# Side-chain choices in a minibinder for a Terriglobia GCN5-related N-acetyltransferase

The starting design was a 94-residue minibinder that set two helices and their connecting loop against a GCN5-related N-acetyltransferase from Terriglobia. All structures and outcomes here were computed rather than measured, so real binding may differ.

Target sequence, possibly one domain of the protein: MPVVAVSHPAQIEQVRILFQEYWDSFDFTPCFQNFSAELAALPGDYAPPRGALALALVDGQPAGCAALRPIDSLRCEAKRLYVRPEFRAHGLGKALLHWVIAEARARGYRELVGDTMPQMSRALEMYDRMGFERIQPYTANPTPGAIYLRLPLTP

Starting binder: SNKKIGGLTLEEVEIQMFLYAQGMQWIAENGSMEEEVKKQLLKSMSKAIKGFKNEDKDGFKLLKKLREKVENLEVTEEDVQEMKRLAERIKKEQ

The two are predicted to dock like this:
């Protein structure tokens, strides 16, 4: 239900906490991201006008997040789509992804890309239903075992 | 048989040990690892150690030793090879 754009420092701190929870939920893989630098720089690449950060709230409580960042002039990437376990019966994952898609379209991007792990079966079902298709990795250092996804944003 | 270590099949454990070897190789080559990635590796190794404790004593001892070396960033090429040998032994047990 209530997915809001993140703009205030207090909301940035809520997103930082959720990003940490998301990161901590994964087992180790040698992806070698610089996650500490991403957290420290927030909103970083997710800053307007080209990026976006979303916070999902249930009864005023932070329940989940999602982020959008540019890849290039025509492509953007959905990142850090996360819903706290206690809020997963609320449809927030779908709401957050719809929000990211809308923001990507509003910014004029032609494609939304992303990645997920095969173990995330509910997320994969959601992506399939929303028209995402599997593609080859778009990054220089692909995460081993990750599934890469693309959604065309133009009609 | 249907042996599992820490709730993982032997095939999954083999893959996990190989992934640890890749992370350890990075440390051996660079002398460092990004702190959040290192934390994730150490947490994963701690869970694996618990799973090995009553299932594979030699693996348990080796993983405890190698975790300490990862924690202290004191990983050598021989340590990487020891992890790879563990993965290969587990592969042969399948």
């Amino acid at each position: 239900m209530p997915v809001v754009a993140v703009s205030h420092p207090a909301q940035i701190e809520q997103v930082r906490i959720l990003f940490q929870e998301y990161w901590d939920s994964f087992d180790f893989t040698p992806c070698f991201q610089n996650f500490s630098a991403e957290l420290a720089a927030l909103p970083g690449d997710y800053a307007p006008p080209r990026g976006a950060l979303a916070l999902a709230l249930v009864d005023g409580q932070p329940a989940g997040c999602a982020a959008l960042r540019p890849i290039d002039s025509l492509r953007c990437e959905a990142k850090r789509l996360y819903v706290r376990p206690e809020f997963r019966a609320h449809g927030l994952g779908k709401a957050l992804l719809h929000w990211v898609i809308a923001e990507a379209r509003a910014r004029g991007y032609r494609e939304l890309v992303g990645d997920t792990m095969p173990q995330m079966s509910r997320a994969l079902e959601m992506y399939d239903r929303m028209g995402f298709e599997r593609i080859q990795p778009y990054t220089a250092n692909p995460t081993p075992g990750a599934i890469y996804l693309r959604l065309p944003l133009t009609p | 048989s249907n042996k599992k270590i820490g709730g993982l099949t032997l095939e999954e454990v083999e893959i996990q040990m190989f992934l640890y070897a890749q992370g350890m190789q990075w440390i051996a080559e660079n002398g460092s690892m990004e702190e959040e990635v290192k934390k994730q590796l150490l947490k994963s190794m701690s869970k694996a150690i618990k799973g090995f404790k009553n299932e594979d004593k030699d693996g348990f001892k080796l993983l405890k030793k190698l975790r300490e070396k990862v924690e202290n960033l004191e990983v050598t090429e021989e340590d990487v090879q020891e992890m790879k040998r563990l993965a290969e032994r587990i592969k042969k047990e399948q």

From the binder's first helix, Leu19 and Gln22 rested on target Pro30, Tyr20 on Phe28, and Trp26 on Phe32. Its second helix lay across target Trp23 and Phe28, while Glu34 in its connecting loop reached target Asn34 and Ser36. Binder Gln16 and Ser44, one from each helix, hydrogen bonded to target Asp27.

Each variant was compared with the template, meaning the best design up to that point.

## The helix faces and the connecting loop

Consider Q40W, in the second helix, which was predicted to worsen binding. Binder Gln40 had hydrogen bonded to the backbone of target Trp23 and Phe26 while lying against Trp23, Asp27 and Phe28. With tryptophan, the binder could not be placed reliably. A rigid indole probably could not reproduce the bonds of a slender, polar side chain, however aromatic the surroundings.

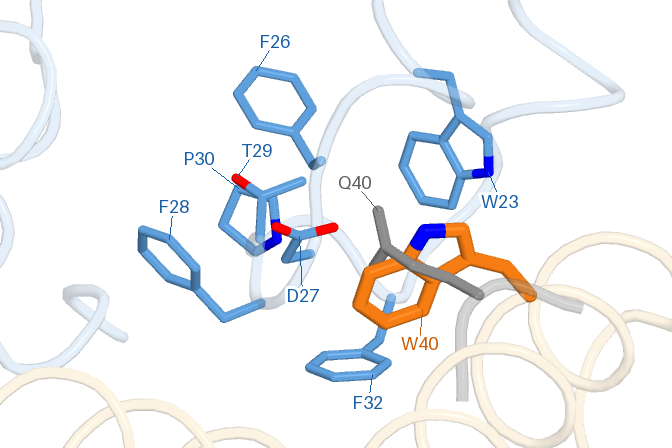
Q40W, with the old side chain in gray, the new one in orange, and target residues including Trp23, Phe26 and Phe28 in blue. Dashes in these pictures mark polar contacts in a single prediction; the description keeps to bonds found in a majority of the models.

For L19P, in the first helix, the predicted effect on binding was strongly unfavorable. Leucine had covered target Pro30, and the variant had no well-defined bound arrangement. Proline lacks the amide hydrogen that a helical backbone uses, so it likely distorted the helix as well as removing that cover.

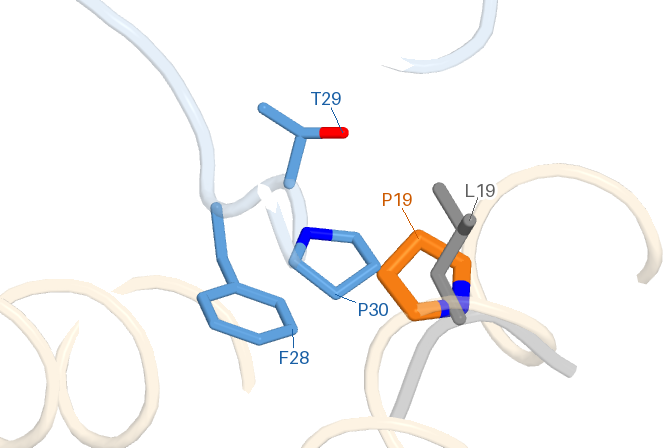
L19P overlaid on the template's pose, beside target Phe28, Thr29 and Pro30.

In the V37F variant, modelled recognition of the target was about equal to the template's. This second-helix valine had touched target Trp23 and Phe28. Phenylalanine kept Phe28 and reached Thr29, Pro30, Phe32 and Gln33, but let go of Trp23. The wider footprint seems to have been an even trade, and valine stayed.

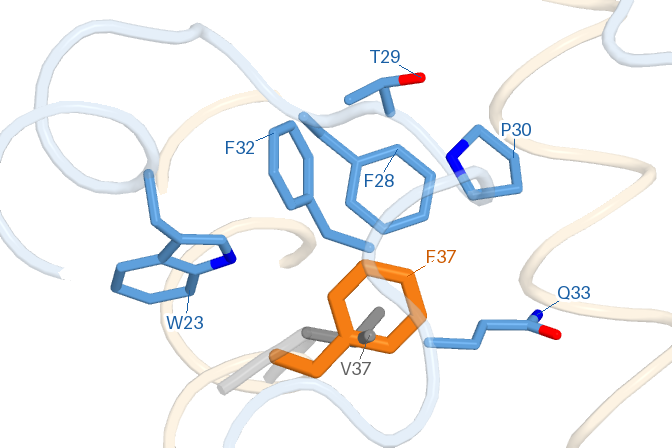
V37F among target Trp23, Phe28, Pro30, Phe32 and Gln33.

Take E34S, in the connecting loop, which left predicted binding about where it was. Glutamate had leaned on target Asn34 and hydrogen bonded to the side chain and backbone of Ser36, whereas serine only grazed target Gln33. Binder Glu36 and Val37 also lost target Trp23, and binder Gln40 lost its bond to the Phe26 backbone. A new contact between binder Ile15 and target Gly145 may have offset some of this.

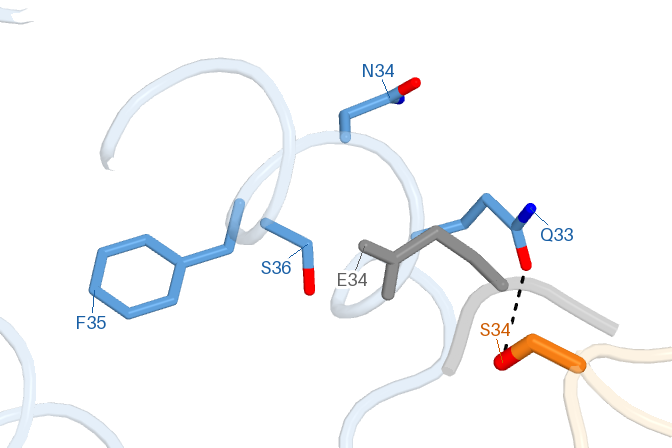
E34S near target Gln33, Asn34, Phe35 and Ser36.

The computed effect of E34L on binding was essentially null. Leucine found no lasting partner on the target, binder Glu36 slipped off target Trp23, and binder Ile15 again met target Gly145. Together with serine, this suggested that glutamate's hydrogen bonds gave little net benefit in this template, perhaps because water could satisfy the same groups.

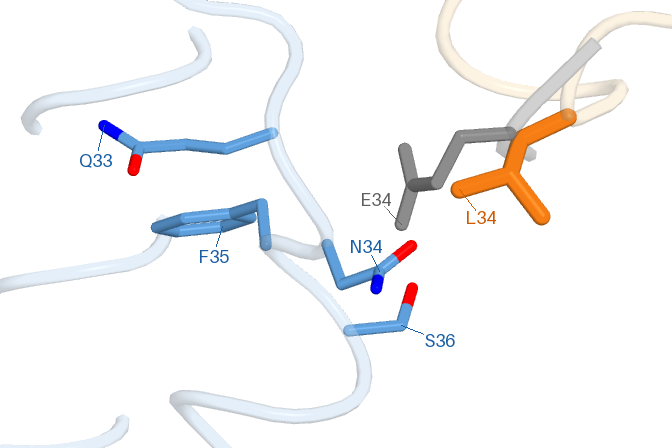
E34L beside the target stretch from Gln33 to Ser36.

## Around target Trp23, Phe28 and Pro30

In the Q40F variant, predicted recognition was poorer than in the template, and no dependable binding geometry emerged. Phenylalanine has no side-chain donor to replace glutamine's bonds to the backbone of target Trp23 and Phe26. A ring smaller than tryptophan's evidently did not solve the problem.

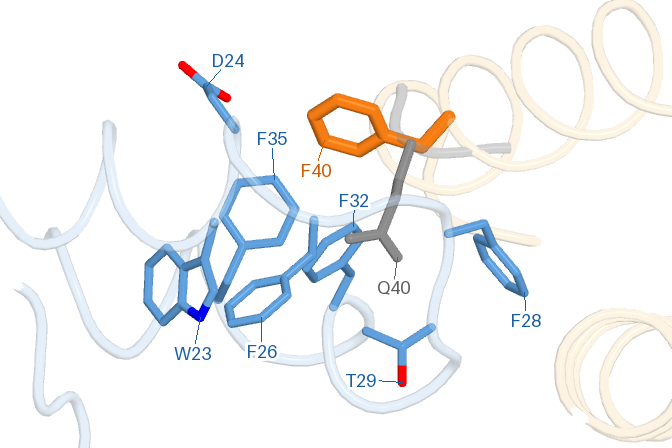
Q40F with target Trp23, Phe26, Phe28, Phe32 and Phe35.

Next came Q40L, which was expected to weaken binding. Leucine is close to glutamine in size, yet the binder's placement again became uncertain. That argued against bulk as the whole explanation at position 40. The likelier common cause was the loss of a flexible, polar tip able to reach the target backbone.

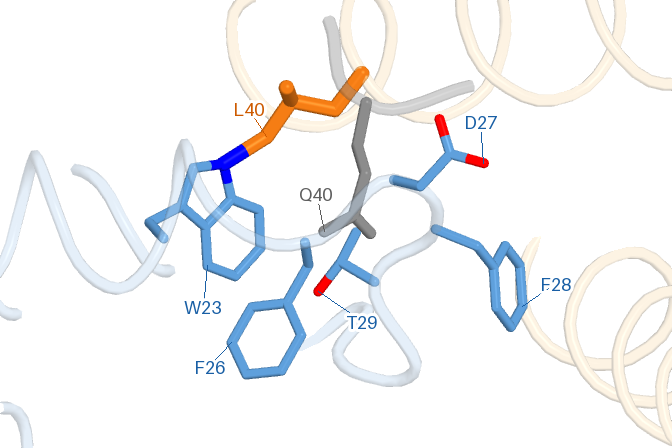
Q40L with target Trp23, Phe26, Asp27 and Phe28.

For L19E, the modelled effect on binding was strongly unfavorable. Leucine's nonpolar contact with target Pro30 gave way to a complex too uncertain to interpret. Glutamate is comfortable in helices, so charge was the more plausible culprit. A carboxylate is costly to strip of water against a proline ring, and the same target loop carried the acidic Asp27.

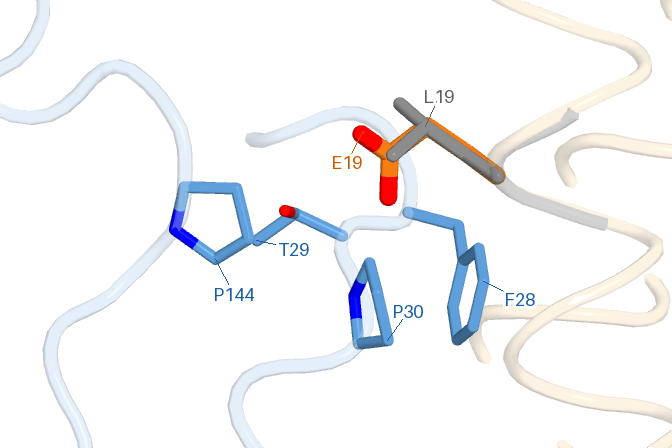
L19E overlaid on the template's pose, near target Phe28, Pro30 and Pro144.

In the variant combining G23W and L41W, predicted recognition was far poorer than in the template. Binder Gly23, in the first helix, had just brushed target Phe28 and Phe32, and binder Leu41, in the second, had rested against Phe28. No convincing complex formed with the tryptophans. Crowding around Phe28 was a reasonable explanation, though this variant could not assign the damage to either substitution.

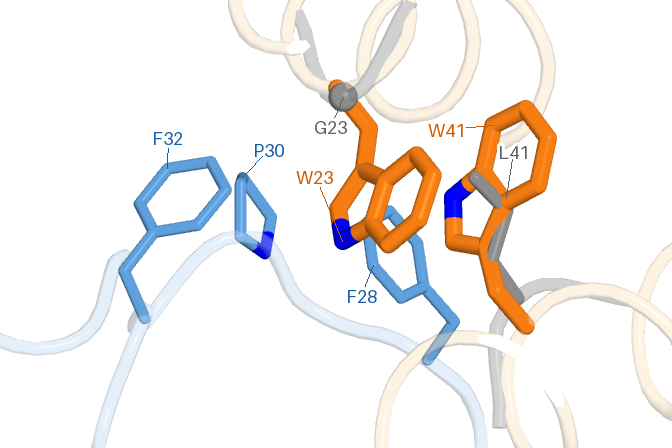
G23W and L41W overlaid on the template's pose, with target Phe28, Pro30 and Phe32.

Consider G23Q alone, which was predicted to worsen binding greatly and left the binder without a settled position. Glycine's faint contact with target Phe28 and Phe32 probably understated its role. Having no side chain may have let the helix approach those rings closely, with too little room for even a flexible glutamine.

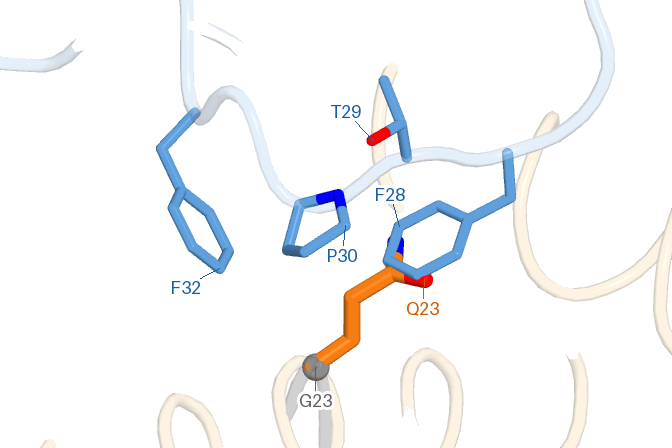
G23Q overlaid on the template's pose, beside target Phe28, Thr29, Pro30 and Phe32.

The expected effect of L19W on binding was roughly neutral. Tryptophan kept leucine's contact with target Pro30, extended to Phe28, Thr29, Met117 and Pro144, and hydrogen bonded to the Pro144 backbone. Position 19 thus appeared to have room for a large uncharged residue. The contacts did not explain why no gain followed, and the substitution was not kept.

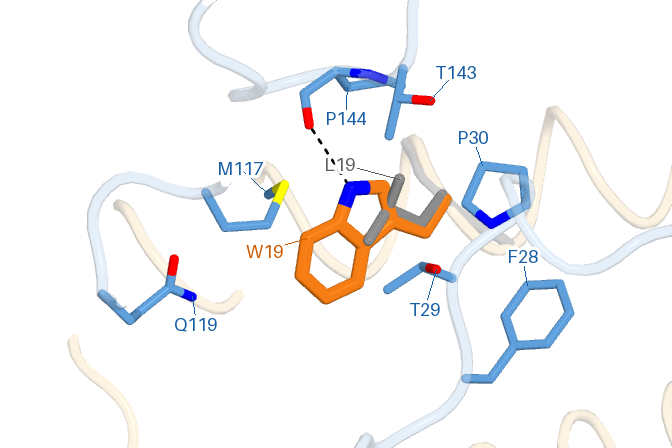
L19W with the old binder overlaid on the new pose, among target Phe28, Pro30, Met117 and Pro144.

## The loop and second helix, facing target Ser36 and Asp27

In the E34P variant, computed recognition was poorer than in the template, and the docking became ambiguous. Losing glutamate's bonds to target Ser36 was unlikely to be the whole cause, since serine and leucine had lost them without penalty. Proline's restricted backbone more probably altered the loop that positioned the helices.

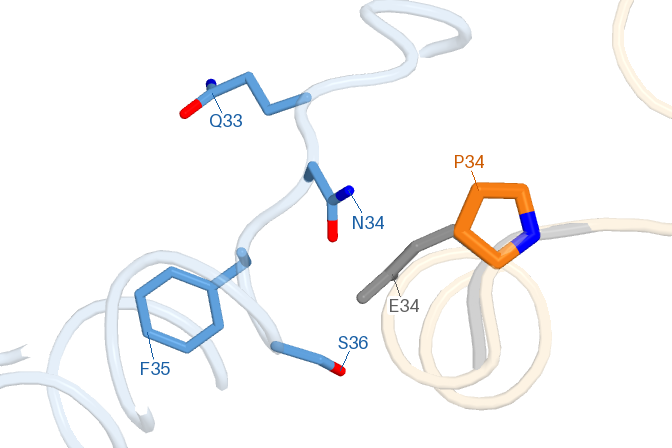
E34P overlaid on the template's pose, near target Gln33, Asn34 and Ser36.

Now take E36Q, early in the second helix, which was predicted to improve binding. Binder Glu36 had lain against target Trp23 and Phe35, close to the like charge of Asp24. Glutamine stayed against Trp23 and hydrogen bonded to target Gln20 and Ser36. Binder Ile15 also gained target Gly145, and binder Val37 gained target Gln33. The amide probably relieved repulsion and supplied a hydrogen bond donor with almost no change in shape. This variant became the template.

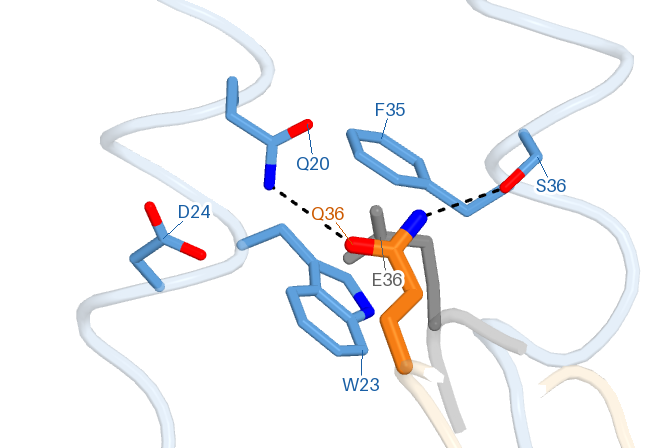
E36Q with target Gln20, Trp23, Asp24, Phe35 and Ser36.

For S44I, farther along that helix, the predicted effect on binding was unfavorable. Isoleucine exchanged serine's hydrogen bond to target Asp27 for contact with Phe28. The binder's first helix suffered too: Gln16 lost its bond to target Asp27, Tyr20 its contact with Phe28, and Gln22 a bond to Asn141. The branched, nonpolar side chain seemingly disturbed how both helices met the target.

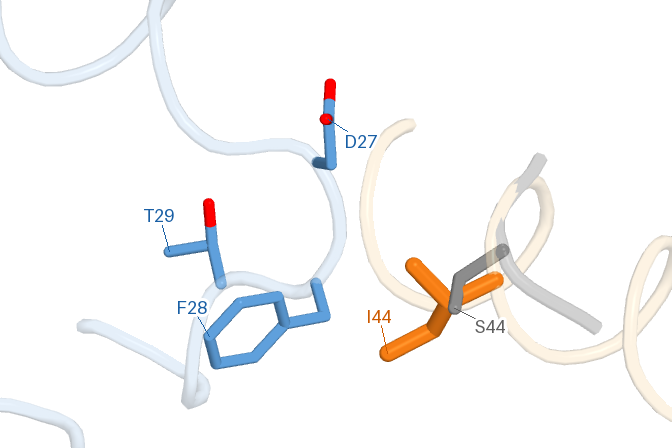
S44I beside target Asp27, Phe28 and Thr29.

## Both helices and the loop between them

In the Y20S variant, modelled recognition was far poorer than in the template. Binder Tyr20, in the first helix, had pressed against target Phe28, and with serine there was no trustworthy fit. Serine was presumably too small and polar to replace the ring, which may also have helped support the binder's own fold.

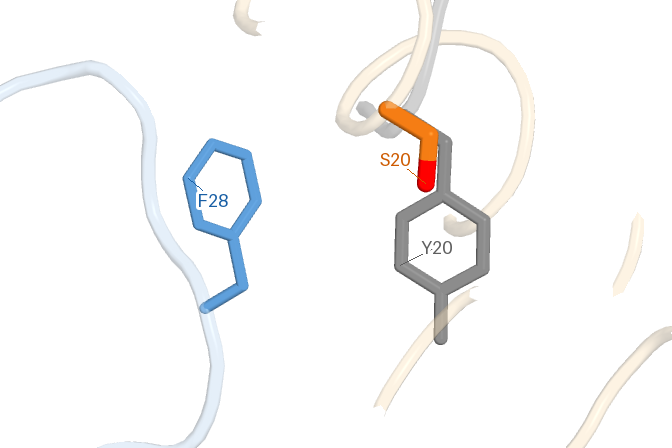
Y20S next to target Phe28.

Consider Q40K, which was expected to strengthen binding. Lysine made the same contacts as glutamine, hydrogen bonding to the backbone of target Trp23 and Phe26 and lying along Trp23, Asp27 and Phe28. The contacts alone therefore did not explain the gain. A charged donor may have suited the backbone carbonyls and the acidic neighborhood of target Asp24 and Asp27. Unlike tryptophan, phenylalanine and leucine, lysine also preserved a flexible stem with a polar end. Q40K joined E36Q in the template.

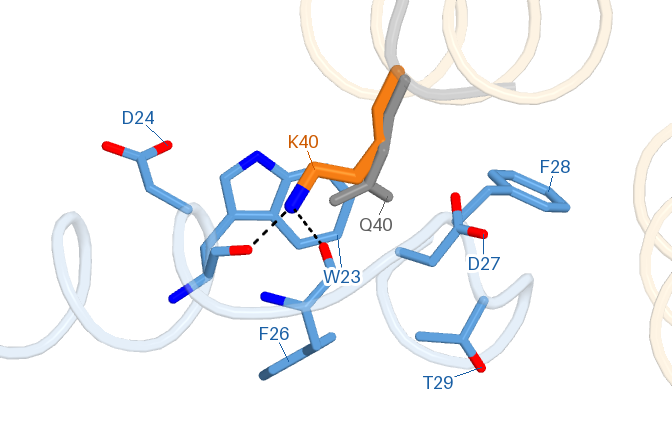
Q40K with target Trp23, Asp24, Phe26, Asp27 and Phe28.

The computed effect of E34H on binding was unfavorable. In this template, the loop glutamate touched target Gln33, Asn34 and Ser36 and hydrogen bonded to the backbone of Phe35 and Ser36. Histidine touched and bonded to Ser36 alone, without the backbone bonds, and binder Gln36 lost its bonds to target Trp23 and Ser36. Since serine and leucine had been tolerated earlier, either the ring itself was disruptive or position 34 may have mattered more once Gln36 was bonding nearby.

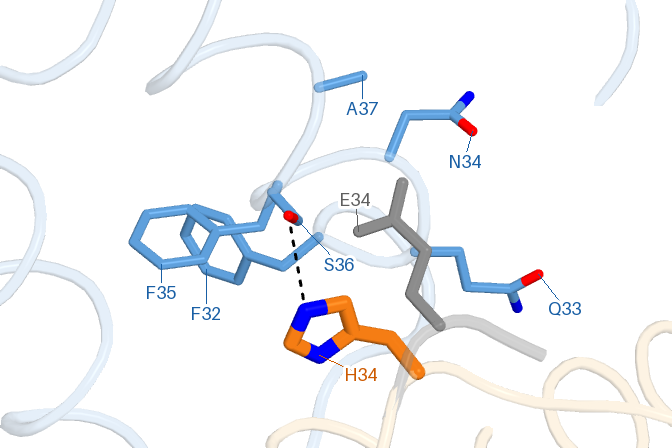
E34H beside the target stretch from Phe32 to Ala37.

In the variant carrying Q16R and L19Q, both in the first helix, predicted recognition was improved over the template. Binder Arg16 replaced glutamine's hydrogen bond to target Asp27 with a salt bridge. Binder Gln19 kept the contacts that leucine by then made with target Pro30 and Pro144, and added a hydrogen bond to the Pro144 backbone. Unlike glutamate, it was neutral and could donate to a carbonyl.

Elsewhere, binder Lys47 gained a salt bridge to target Asp27, and binder Glu34 gained a bond to the backbone of target Ala37 while losing touch with Gln33. Better charge pairing and the added backbone bonds were plausible contributors, but neither substitution was tried alone. Both were carried forward.

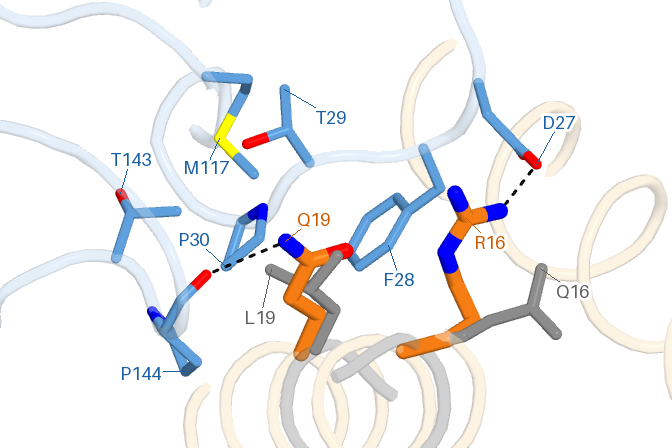
Q16R and L19Q with target Asp27, Phe28, Pro30, Met117 and Pro144.

## The whole interface

The best design overall carried Q16R, L19Q, E36Q and Q40K. It was predicted to bind far better than the start, with a confidently modelled interface.

Final binder: SNKKIGGLTLEEVEIRMFQYAQGMQWIAENGSMEEQVKKKLLKSMSKAIKGFKNEDKDGFKLLKKLREKVENLEVTEEDVQEMKRLAERIKKEQ

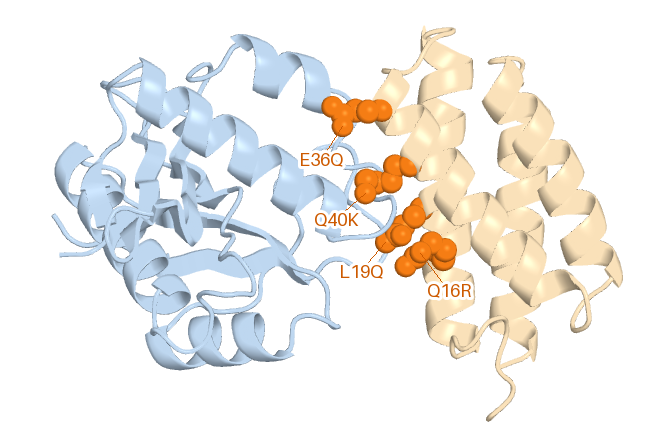
The final complex, with the target in pale blue, the binder in pale orange, and side chains that differ from the start as orange spheres.

The predictions favored a snug nonpolar center, with binder Tyr20 and Leu41 against target Phe28, binder Val37 against target Trp23, and glycine leaving room at position 23. Toward the target's acidic Asp24 and Asp27, they favored neutral donors and positive charge. Binder Arg16, Ser44 and Lys47 surrounded Asp27, an amide replaced the acid at 36, and lysine at 40 reached the target backbone. Binder position 19 accepted leucine, tryptophan or, alongside Arg16, glutamine, all uncharged and able to cover target Pro30. Glutamate at 34 was replaceable in the starting design but was never bettered.

The predictions disfavored acids at binder positions 19 and 36, proline at 19 or 34, histidine at 34, hydrophobic replacements at 40 and 44, added bulk at 23, and loss of the ring at 20. Larger aromatics at 19 and 37 touched more of the target without improving predicted binding. What the predictions rewarded was keeping the fit around target Phe28 while matching the charges and backbone groups around it.